# Fitting a nanobody to a DUF4326 protein

How can one binder satisfy greasy rings, charged side chains and polar loop backbone at once? That is the problem posed by this site on a DUF4326 domain-containing protein from the Terrabacteria group.

Target: MQKVVNRRKDREEVYIGRGSKWGNPFKVGEHGAKGECVQLFTEWICRGEGRYLLNQLGELEGKTLGCYCAPKGGTDHTHRPWVCHGQVLLALLQHRRAKLSRRAAA

Starting nanobody: EVQLQESGGGLVQAGGSLRLSCAASGSISRIISTGWYRQAPGKQREVVAVILSSGTTGYVDSVKGRFTISRDNAKNTVYLQMNSLKPEDTAVYYCNVLLSTRPAKYEWGKGTLVTVSS

Structure prediction before any mutation:
């Protein structure tokens, strides 16, 4: 299962934090609490200006993601509540993978 | 509030170039991101390119390698350099900004027409 790791603690294959196109544009403290900023990111990438990234998710497929917001030891989309936008990206990747599997089985 | 003024649209032959400008004024410190969108006749408005306040850029696949979004902070202006233009790029181009209001909200420019002839 793909994970998002904290790059201060672990090595990543793809950086998804600030400065990357995958970064969460909503800052904790400025735009909301941690959970609020993850929700704002979800809305932004799924239905907002960031939705062009949905067609580019393949760049992340099978790779360990890294940012500074992931907890020690890493996490994935199955751990609630979500504290890192990387968990949103992993959920989108899982949905994409499931959709591709259904298409192949048809 | 933020006011946006687009410019730089016009008629150009296929293979040509145009540079669009989006000058912002007002409460510009609230801007989270600036985007360029386009709407062709009979189609929905679609995102073309985005620049975040961090300086990070993103593009839809159909324009990658041809279009470049950039920002001049001294002029509070975001540009879209459009090279290798194709007739399918013909559209009204809009800039917008995403503002850090609660709830977060978009402000839109009035649009500038780009026509690419074959």
């Amino acid at each position: 299962m793909q994970k998002v790791v904290n790059r201060r603690k672990d090595r990543e294959e793809v950086y998804i934090g600030r400065g990357s196109k995958w970064g969460n544009p909503f800052k904790v403290g400025e735009h909301g609490a941690k959970g609020e900023c993850v929700q704002l990111f979800t809305e932004w990438i799924c239905r907002g200006e960031g939705r062009y990234l949905l067609n580019q998710l393949g760049e992340l497929e099978g790779k360990t993601l890294g940012c500074y917001c992931a907890p020690k030891g890493g996490t994935d989309h199955t751990h609630r509540p979500w504290v890192c936008h990387g968990q949103v990206l992993l959920a989108l990747l899982q949905h994409r993978r499931a959709k591709l599997s259904r298409r192949a089985a048809a | 509030e933020v006011q946006l003024q687009e410019s730089g649209g016009g008629l150009v032959q296929a293979g040509g170039s145009l540079r669009l400008s989006c000058a912002a004024s007002g409460s510009i410190s609230r801007i989270i991101s600036t985007g360029w969108y386009r709407q062709a006749p009979g189609k929905q408005r679609e995102v073309v390119a985005v620049i975040l306040s961090s300086g990070t850029t993103g593009y839809v696949d159909s324009v990658k390698g041809r279009f470049t979004i950039s920002r001049d902070n001294a002029k509070n202006t975001v540009y879209l350099q459009m090279n290798s233009l194709k007739p399918e790029d013909t559209a009204v181009y809009y800039c917008n900004v995403l503002l850090s209001t609660r709830p977060a909200k978009y402000e839109w420019g009035k649009g500038t027409l780009v026509t690419v002839s074959s």

All structures and outcomes here are computer predictions, with no binding measured. Numbering is sequential along each chain, not by an antibody scheme. Mutations are always in the nanobody, and each round is compared with the baseline, the best design so far.

## Round 1: phenylalanine in place of Gly58

Q: What does a ring do here in CDR2?

A: It is predicted to impair binding severely. Gly58 only grazes target Tyr52, and the variant has no reliable pose, perhaps for lack of room.

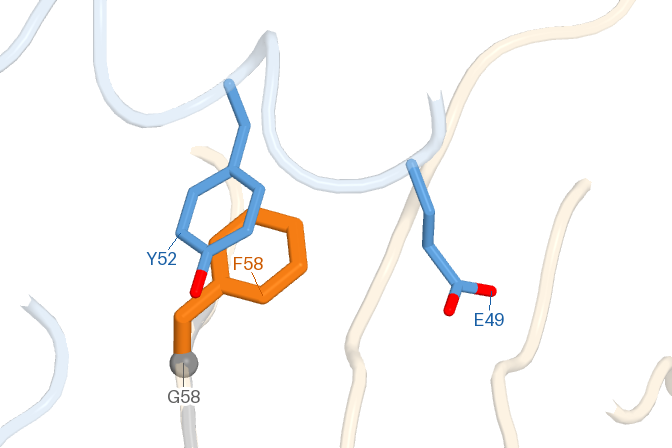
Phenylalanine in place of Gly58, overlaid on the earlier pose near target Glu49 and Tyr52 (old side chain gray, new orange, target blue). Here and below, any dashes link polar atoms that lie close in one sampled model; the description keeps to bonds found in a majority of the models.

## Round 2: isoleucine in place of Tyr106

Q: How does this CDR3 mutation fare?

A: It is predicted to be strongly deleterious. Tyr106 lies against target Glu49 and hydrogen-bonds to its backbone. Isoleucine has neither ring nor hydroxyl, which may explain why no convincing complex emerges.

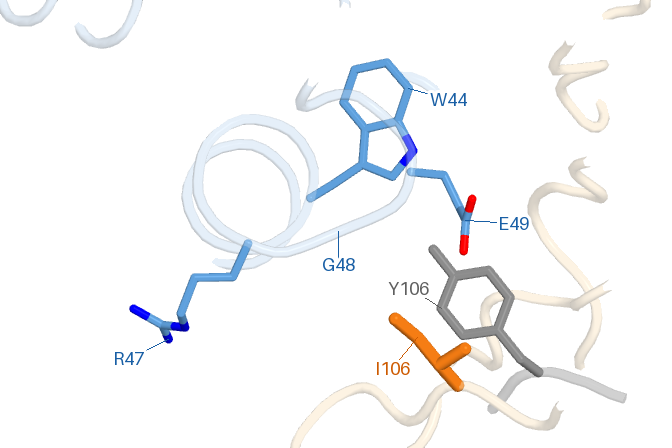
Isoleucine in place of Tyr106, near target Trp44 and Glu49.

## Round 3: glutamine in place of Gly58

Q: What about a flexible, polar side chain?

A: Glutamine is predicted to impair binding, leaving the pose uncertain. Glycine's light touch on target Tyr52 may reflect a tight space.

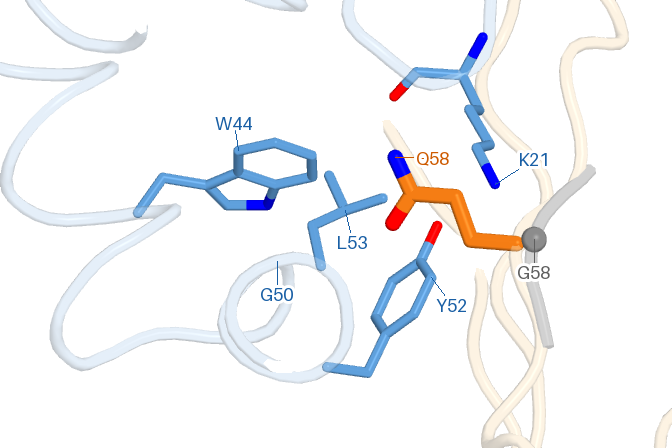
Glutamine in place of Gly58, overlaid on the earlier pose near target Lys21 and Tyr52.

## Round 4: valine in place of Ile32, asparagine in place of Ser100, tryptophan in place of Tyr106

Q: How do these CDR1 and CDR3 mutations combine?

A: The set is predicted to be deleterious, with no dependable pose. Ile32 covers target Pro25, Phe26 and His31, while Ser100 brushes His31. Valine is shorter, and tryptophan lacks Tyr106's hydroxyl, but blame cannot be assigned.

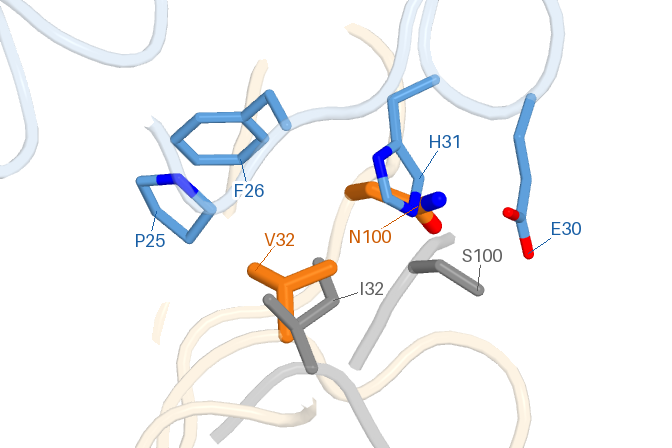
Valine in place of Ile32 and asparagine in place of Ser100, near target Pro25, Phe26 and His31.

## Round 5: arginine in place of Leu52

Q: What does a positive charge do in CDR2?

A: Arginine is predicted to improve binding greatly and enters the baseline. Leucine rests only on target Pro25. Arginine keeps that contact, reaches target Trp44 and hydrogen-bonds to the backbone of target Lys21 and Gly23. Its long stem and hydrogen-donating tip probably suit greasy rings bordered by backbone carbonyls.

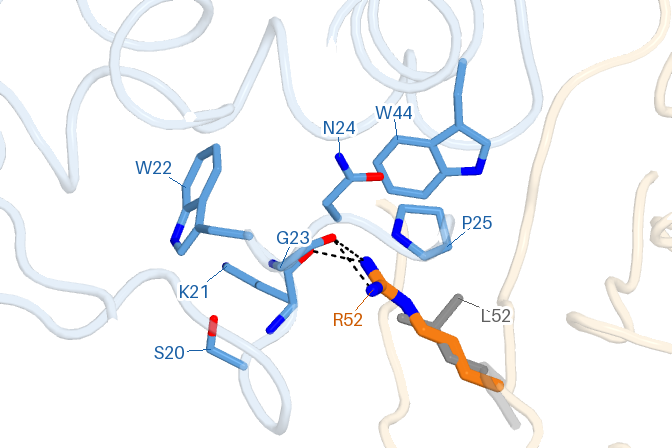
Arginine in place of Leu52, near target Lys21, Gly23, Pro25 and Trp44.

## Round 6: asparagine in place of Ser33

Q: Are these polar residues interchangeable in CDR1?

A: The swap is predicted to be highly deleterious. Ser33 hydrogen-bonds to target Glu49. Asparagine can also donate hydrogen bonds, but its bulk may fit poorly, and the pose becomes unreliable.

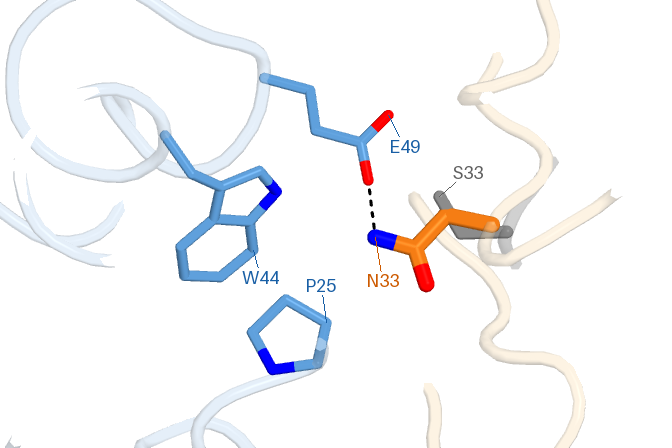
Asparagine in place of Ser33, near target Pro25, Trp44 and Glu49.

## Round 7: glycine in place of Ser33, glycine in place of Tyr59, tryptophan in place of Tyr106

Q: What follows from mutating all three CDRs?

A: Together, these mutations are predicted to impair binding sharply, and no credible pose remains. Both hydroxyls that bond to target Glu49 disappear. Tyr59 holds target Gln56 through its backbone, which glycine might loosen. The individual effects are unresolved.

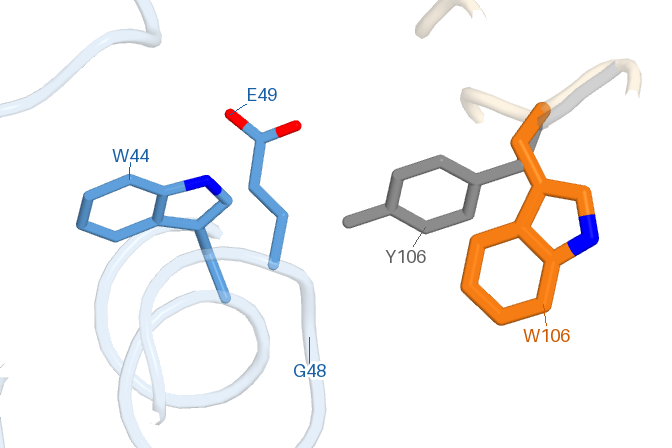
Tryptophan in place of Tyr106, overlaid on the earlier pose near target Trp44 and Glu49.

## Round 8: phenylalanine in place of Ile32, arginine in place of Thr56, phenylalanine in place of Leu98

Q: How do three larger side chains fare?

A: They are predicted to be very deleterious. In the baseline, Ile32 and Leu98 meet target Phe26, and CDR2's Thr56 bonds to the backbone of target Gly19. The variant cannot be placed reliably; crowding at any of these positions is plausible.

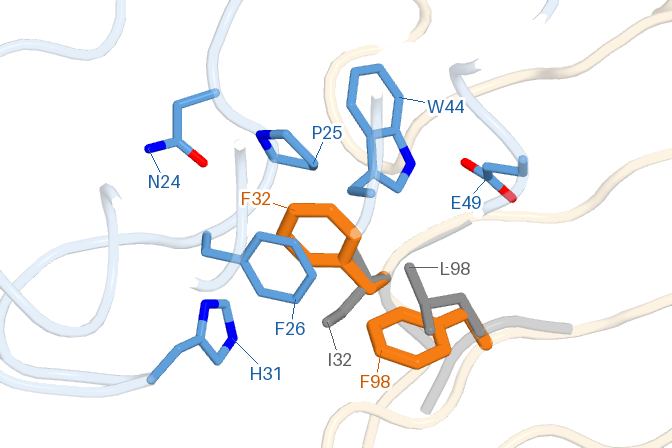
Phenylalanine in place of Ile32 and Leu98, overlaid on the earlier pose near target Pro25, Phe26 and His31.

## Round 9: lysine in place of Arg52, serine in place of Thr56, serine in place of Tyr106

Q: What if charge and hydroxyls stay but shapes change?

A: The combination is predicted to impair binding heavily, with no trustworthy pose. Lysine lacks the forked tip with which arginine can bridge target Lys21 and Gly23. The serines offer less surface to target Gly19 and Glu49. Any of these could matter.

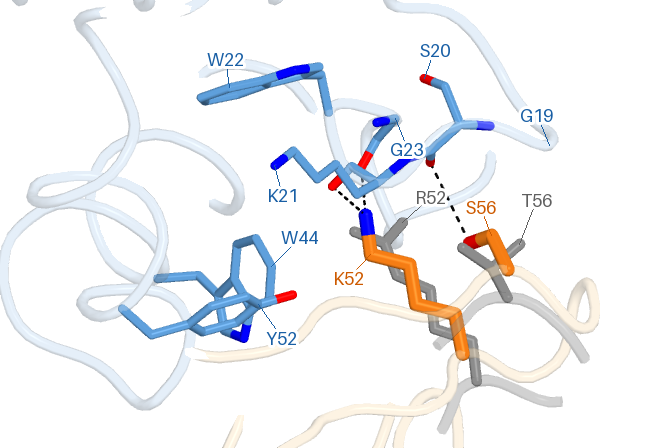
Lysine in place of Arg52 and serine in place of Thr56, near target Gly19, Lys21 and Gly23.

## Round 10: phenylalanine in place of Ser100, leucine in place of Thr101, valine in place of Ala104

Q: What does a greasier CDR3 do?

A: This trio is predicted to be beneficial and joins the baseline. Ser100 and Ala104 only skim the target, whereas Phe100 packs against target Phe26 and His31, and Val104 against Phe26. Position 101 makes no lasting contact either way.

Elsewhere, Val60 gains target Tyr52, while Ile32 loses target His31, Leu98 loses target Phe26, and Thr56 loses its bond to target Gly19. Better coverage of the rings probably outweighs these losses, though no mutation earns sole credit.

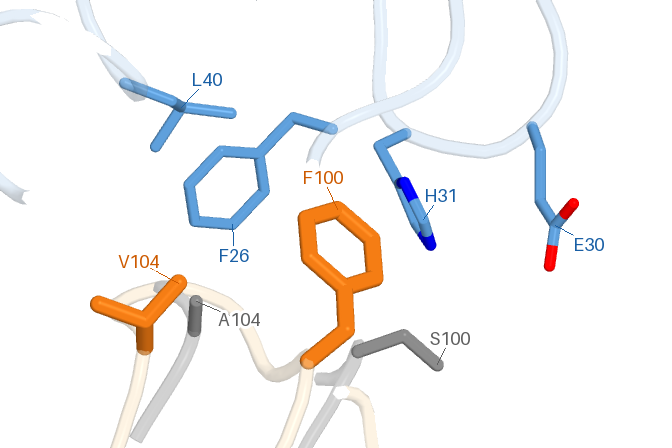
Phenylalanine in place of Ser100 and valine in place of Ala104, near target Phe26 and His31.

## Round 11: glycine in place of Val104

Q: Does this side chain matter?

A: Removing it is predicted to be severely deleterious, and the pose becomes doubtful. Glycine cannot cover target Phe26 as valine does, and may also make CDR3 floppier.

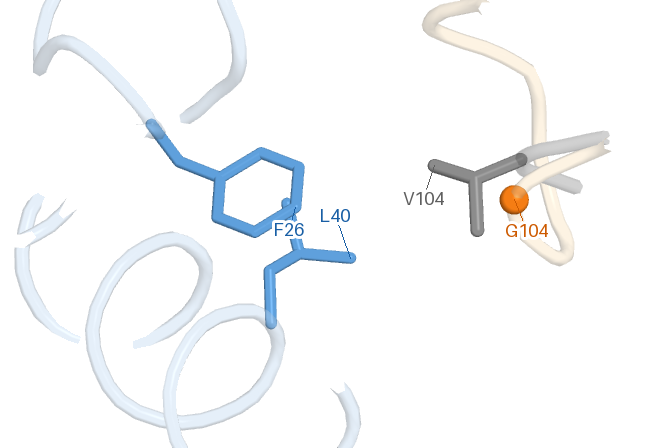
Glycine in place of Val104, near target Phe26 and Leu40.

## Round 12: asparagine in place of Ser33

Q: How does this mutation fare on the current baseline?

A: It is again predicted to impair binding, though less severely. Asn33 keeps the bond to target Glu49 and adds packing there, while Ile32 and Thr56 gain contacts. However, Val50, Arg52 and Phe100 lose target Tyr52, Trp44 and Phe26, respectively. The larger residue seems to shift the interface.

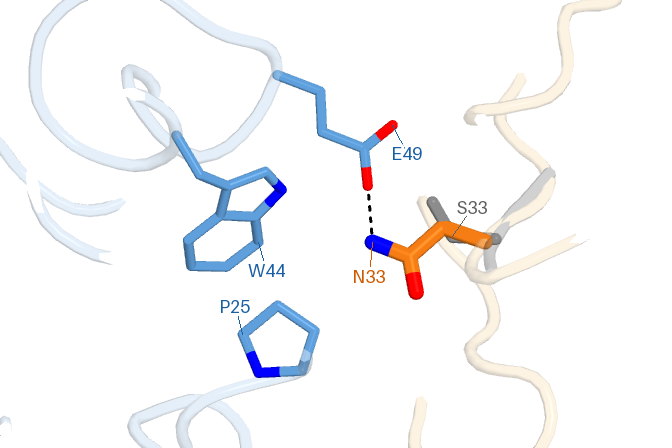
Asparagine in place of Ser33, beside target Pro25, Trp44 and Glu49.

## Round 13: threonine in place of Arg102

Q: What happens without this CDR3 charge?

A: The mutation is predicted to be strongly deleterious. Arg102 forms a salt bridge with target Glu36, which short, uncharged threonine cannot replace. That may be why no reliable pose is found.

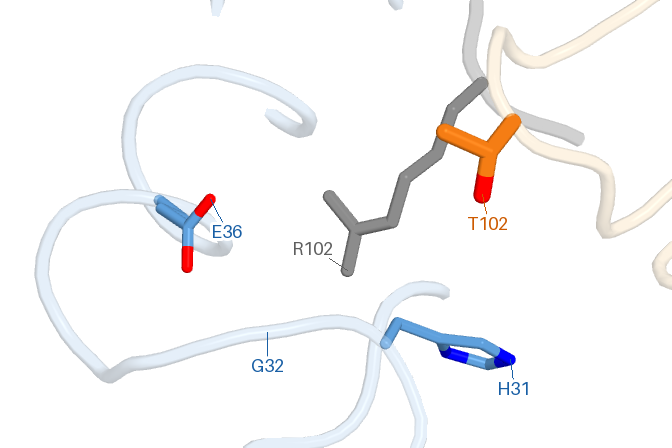
Threonine in place of Arg102, overlaid on the earlier pose near target His31 and Glu36.

## Round 14: valine in place of Phe100

Q: Does position 100 need a ring?

A: Valine is predicted to be neutral, so the baseline keeps phenylalanine. Contact with target His31 survives, while contact with target Phe26 goes, as does Val60's with target Tyr52. A smaller hydrophobic residue apparently suffices.

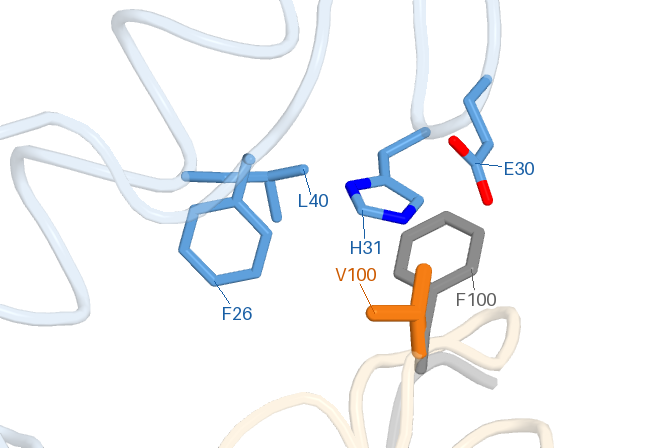
Valine in place of Phe100, near target Phe26 and His31.

## Round 15: proline in place of Val50

Q: What does proline do in CDR2?

A: It is predicted to improve binding and is carried forward. Both residues lie against target Glu49 and Tyr52, and Ile32 regains target His31. These contacts explain little; proline may steady the backbone.

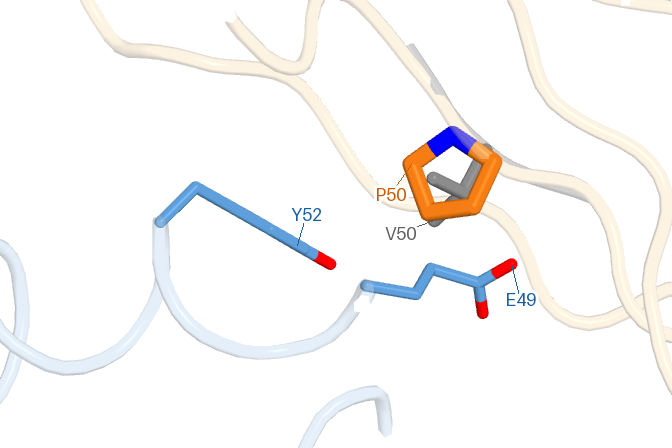
Proline in place of Val50, near target Glu49 and Tyr52.

## Round 16: serine in place of Gly58

Q: How does a small side chain fare here?

A: Even serine is predicted to impair binding greatly, with no dependable pose. All three replacements do poorly, suggesting that this spot by target Tyr52 needs glycine's tiny size or backbone freedom.

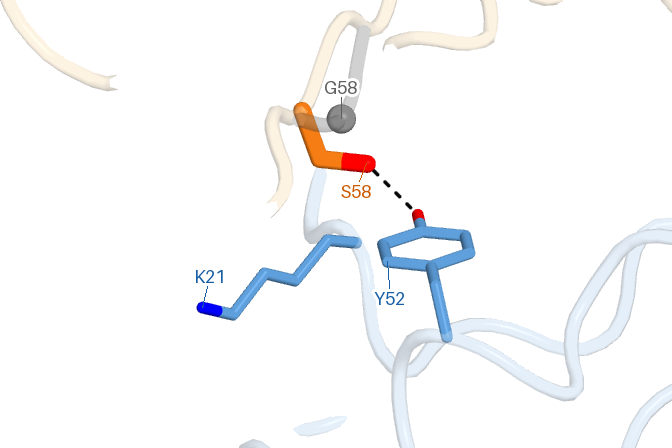
Serine in place of Gly58, near target Lys21 and Tyr52.

## Round 17: arginine in place of Lys105

Q: Does it matter which basic residue sits here in CDR3?

A: The exchange is predicted to be neutral, and lysine stays. Neither side chain touches the target consistently.

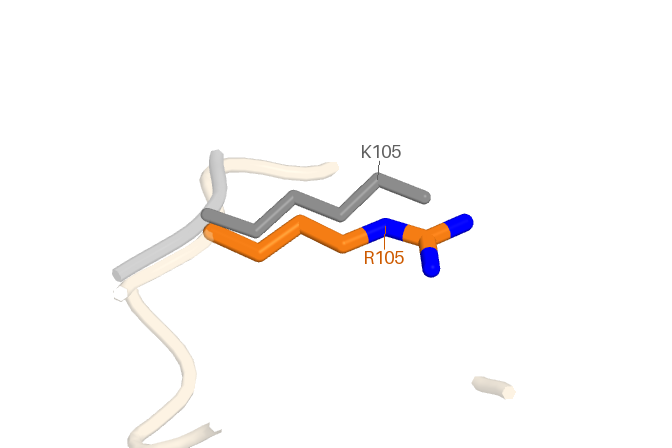
Arginine in place of Lys105, with no target residue close enough to draw.

## What this target wants

The best design comes from round 15 and carries Pro50, Arg52, Phe100, Leu101 and Val104. It is predicted to bind far better than the start, with a confidently modelled interface.

Final nanobody: EVQLQESGGGLVQAGGSLRLSCAASGSISRIISTGWYRQAPGKQREVVAPIRSSGTTGYVDSVKGRFTISRDNAKNTVYLQMNSLKPEDTAVYYCNVLLFLRPVKYEWGKGTLVTVSS

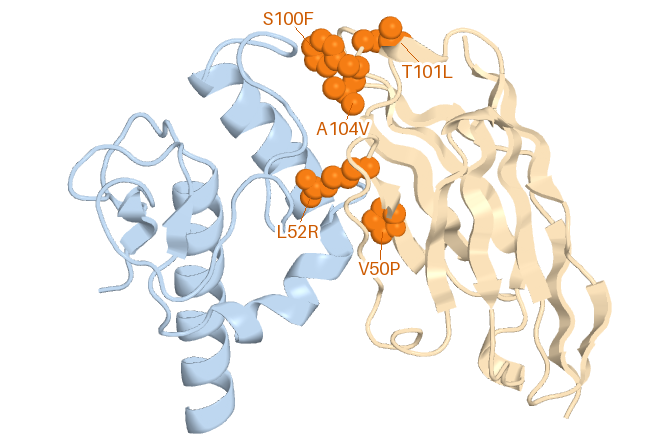
The final complex, with the target pale blue, the nanobody pale orange and mutated side chains as orange spheres.

The predictions favor arginine at binder position 52, bonding to target loop backbone while resting on Pro25 and Trp44. They favor hydrophobic residues at binder positions 32, 100 and 104 over target Pro25, Phe26 and His31. Around target Glu49, they prefer the hydroxyls of Ser33 and Tyr106, with Pro50 alongside. Binder Tyr59 and Asp61 bond to target Gln56, and Lys64 pairs with target Glu59, although those contacts are not tested individually.

The predictions argue against adding a side chain at binder position 58, putting asparagine at 33, or stripping Val104 or Tyr106 of their packing. They also favor keeping Arg102, although its salt bridge is not among the final model's contacts.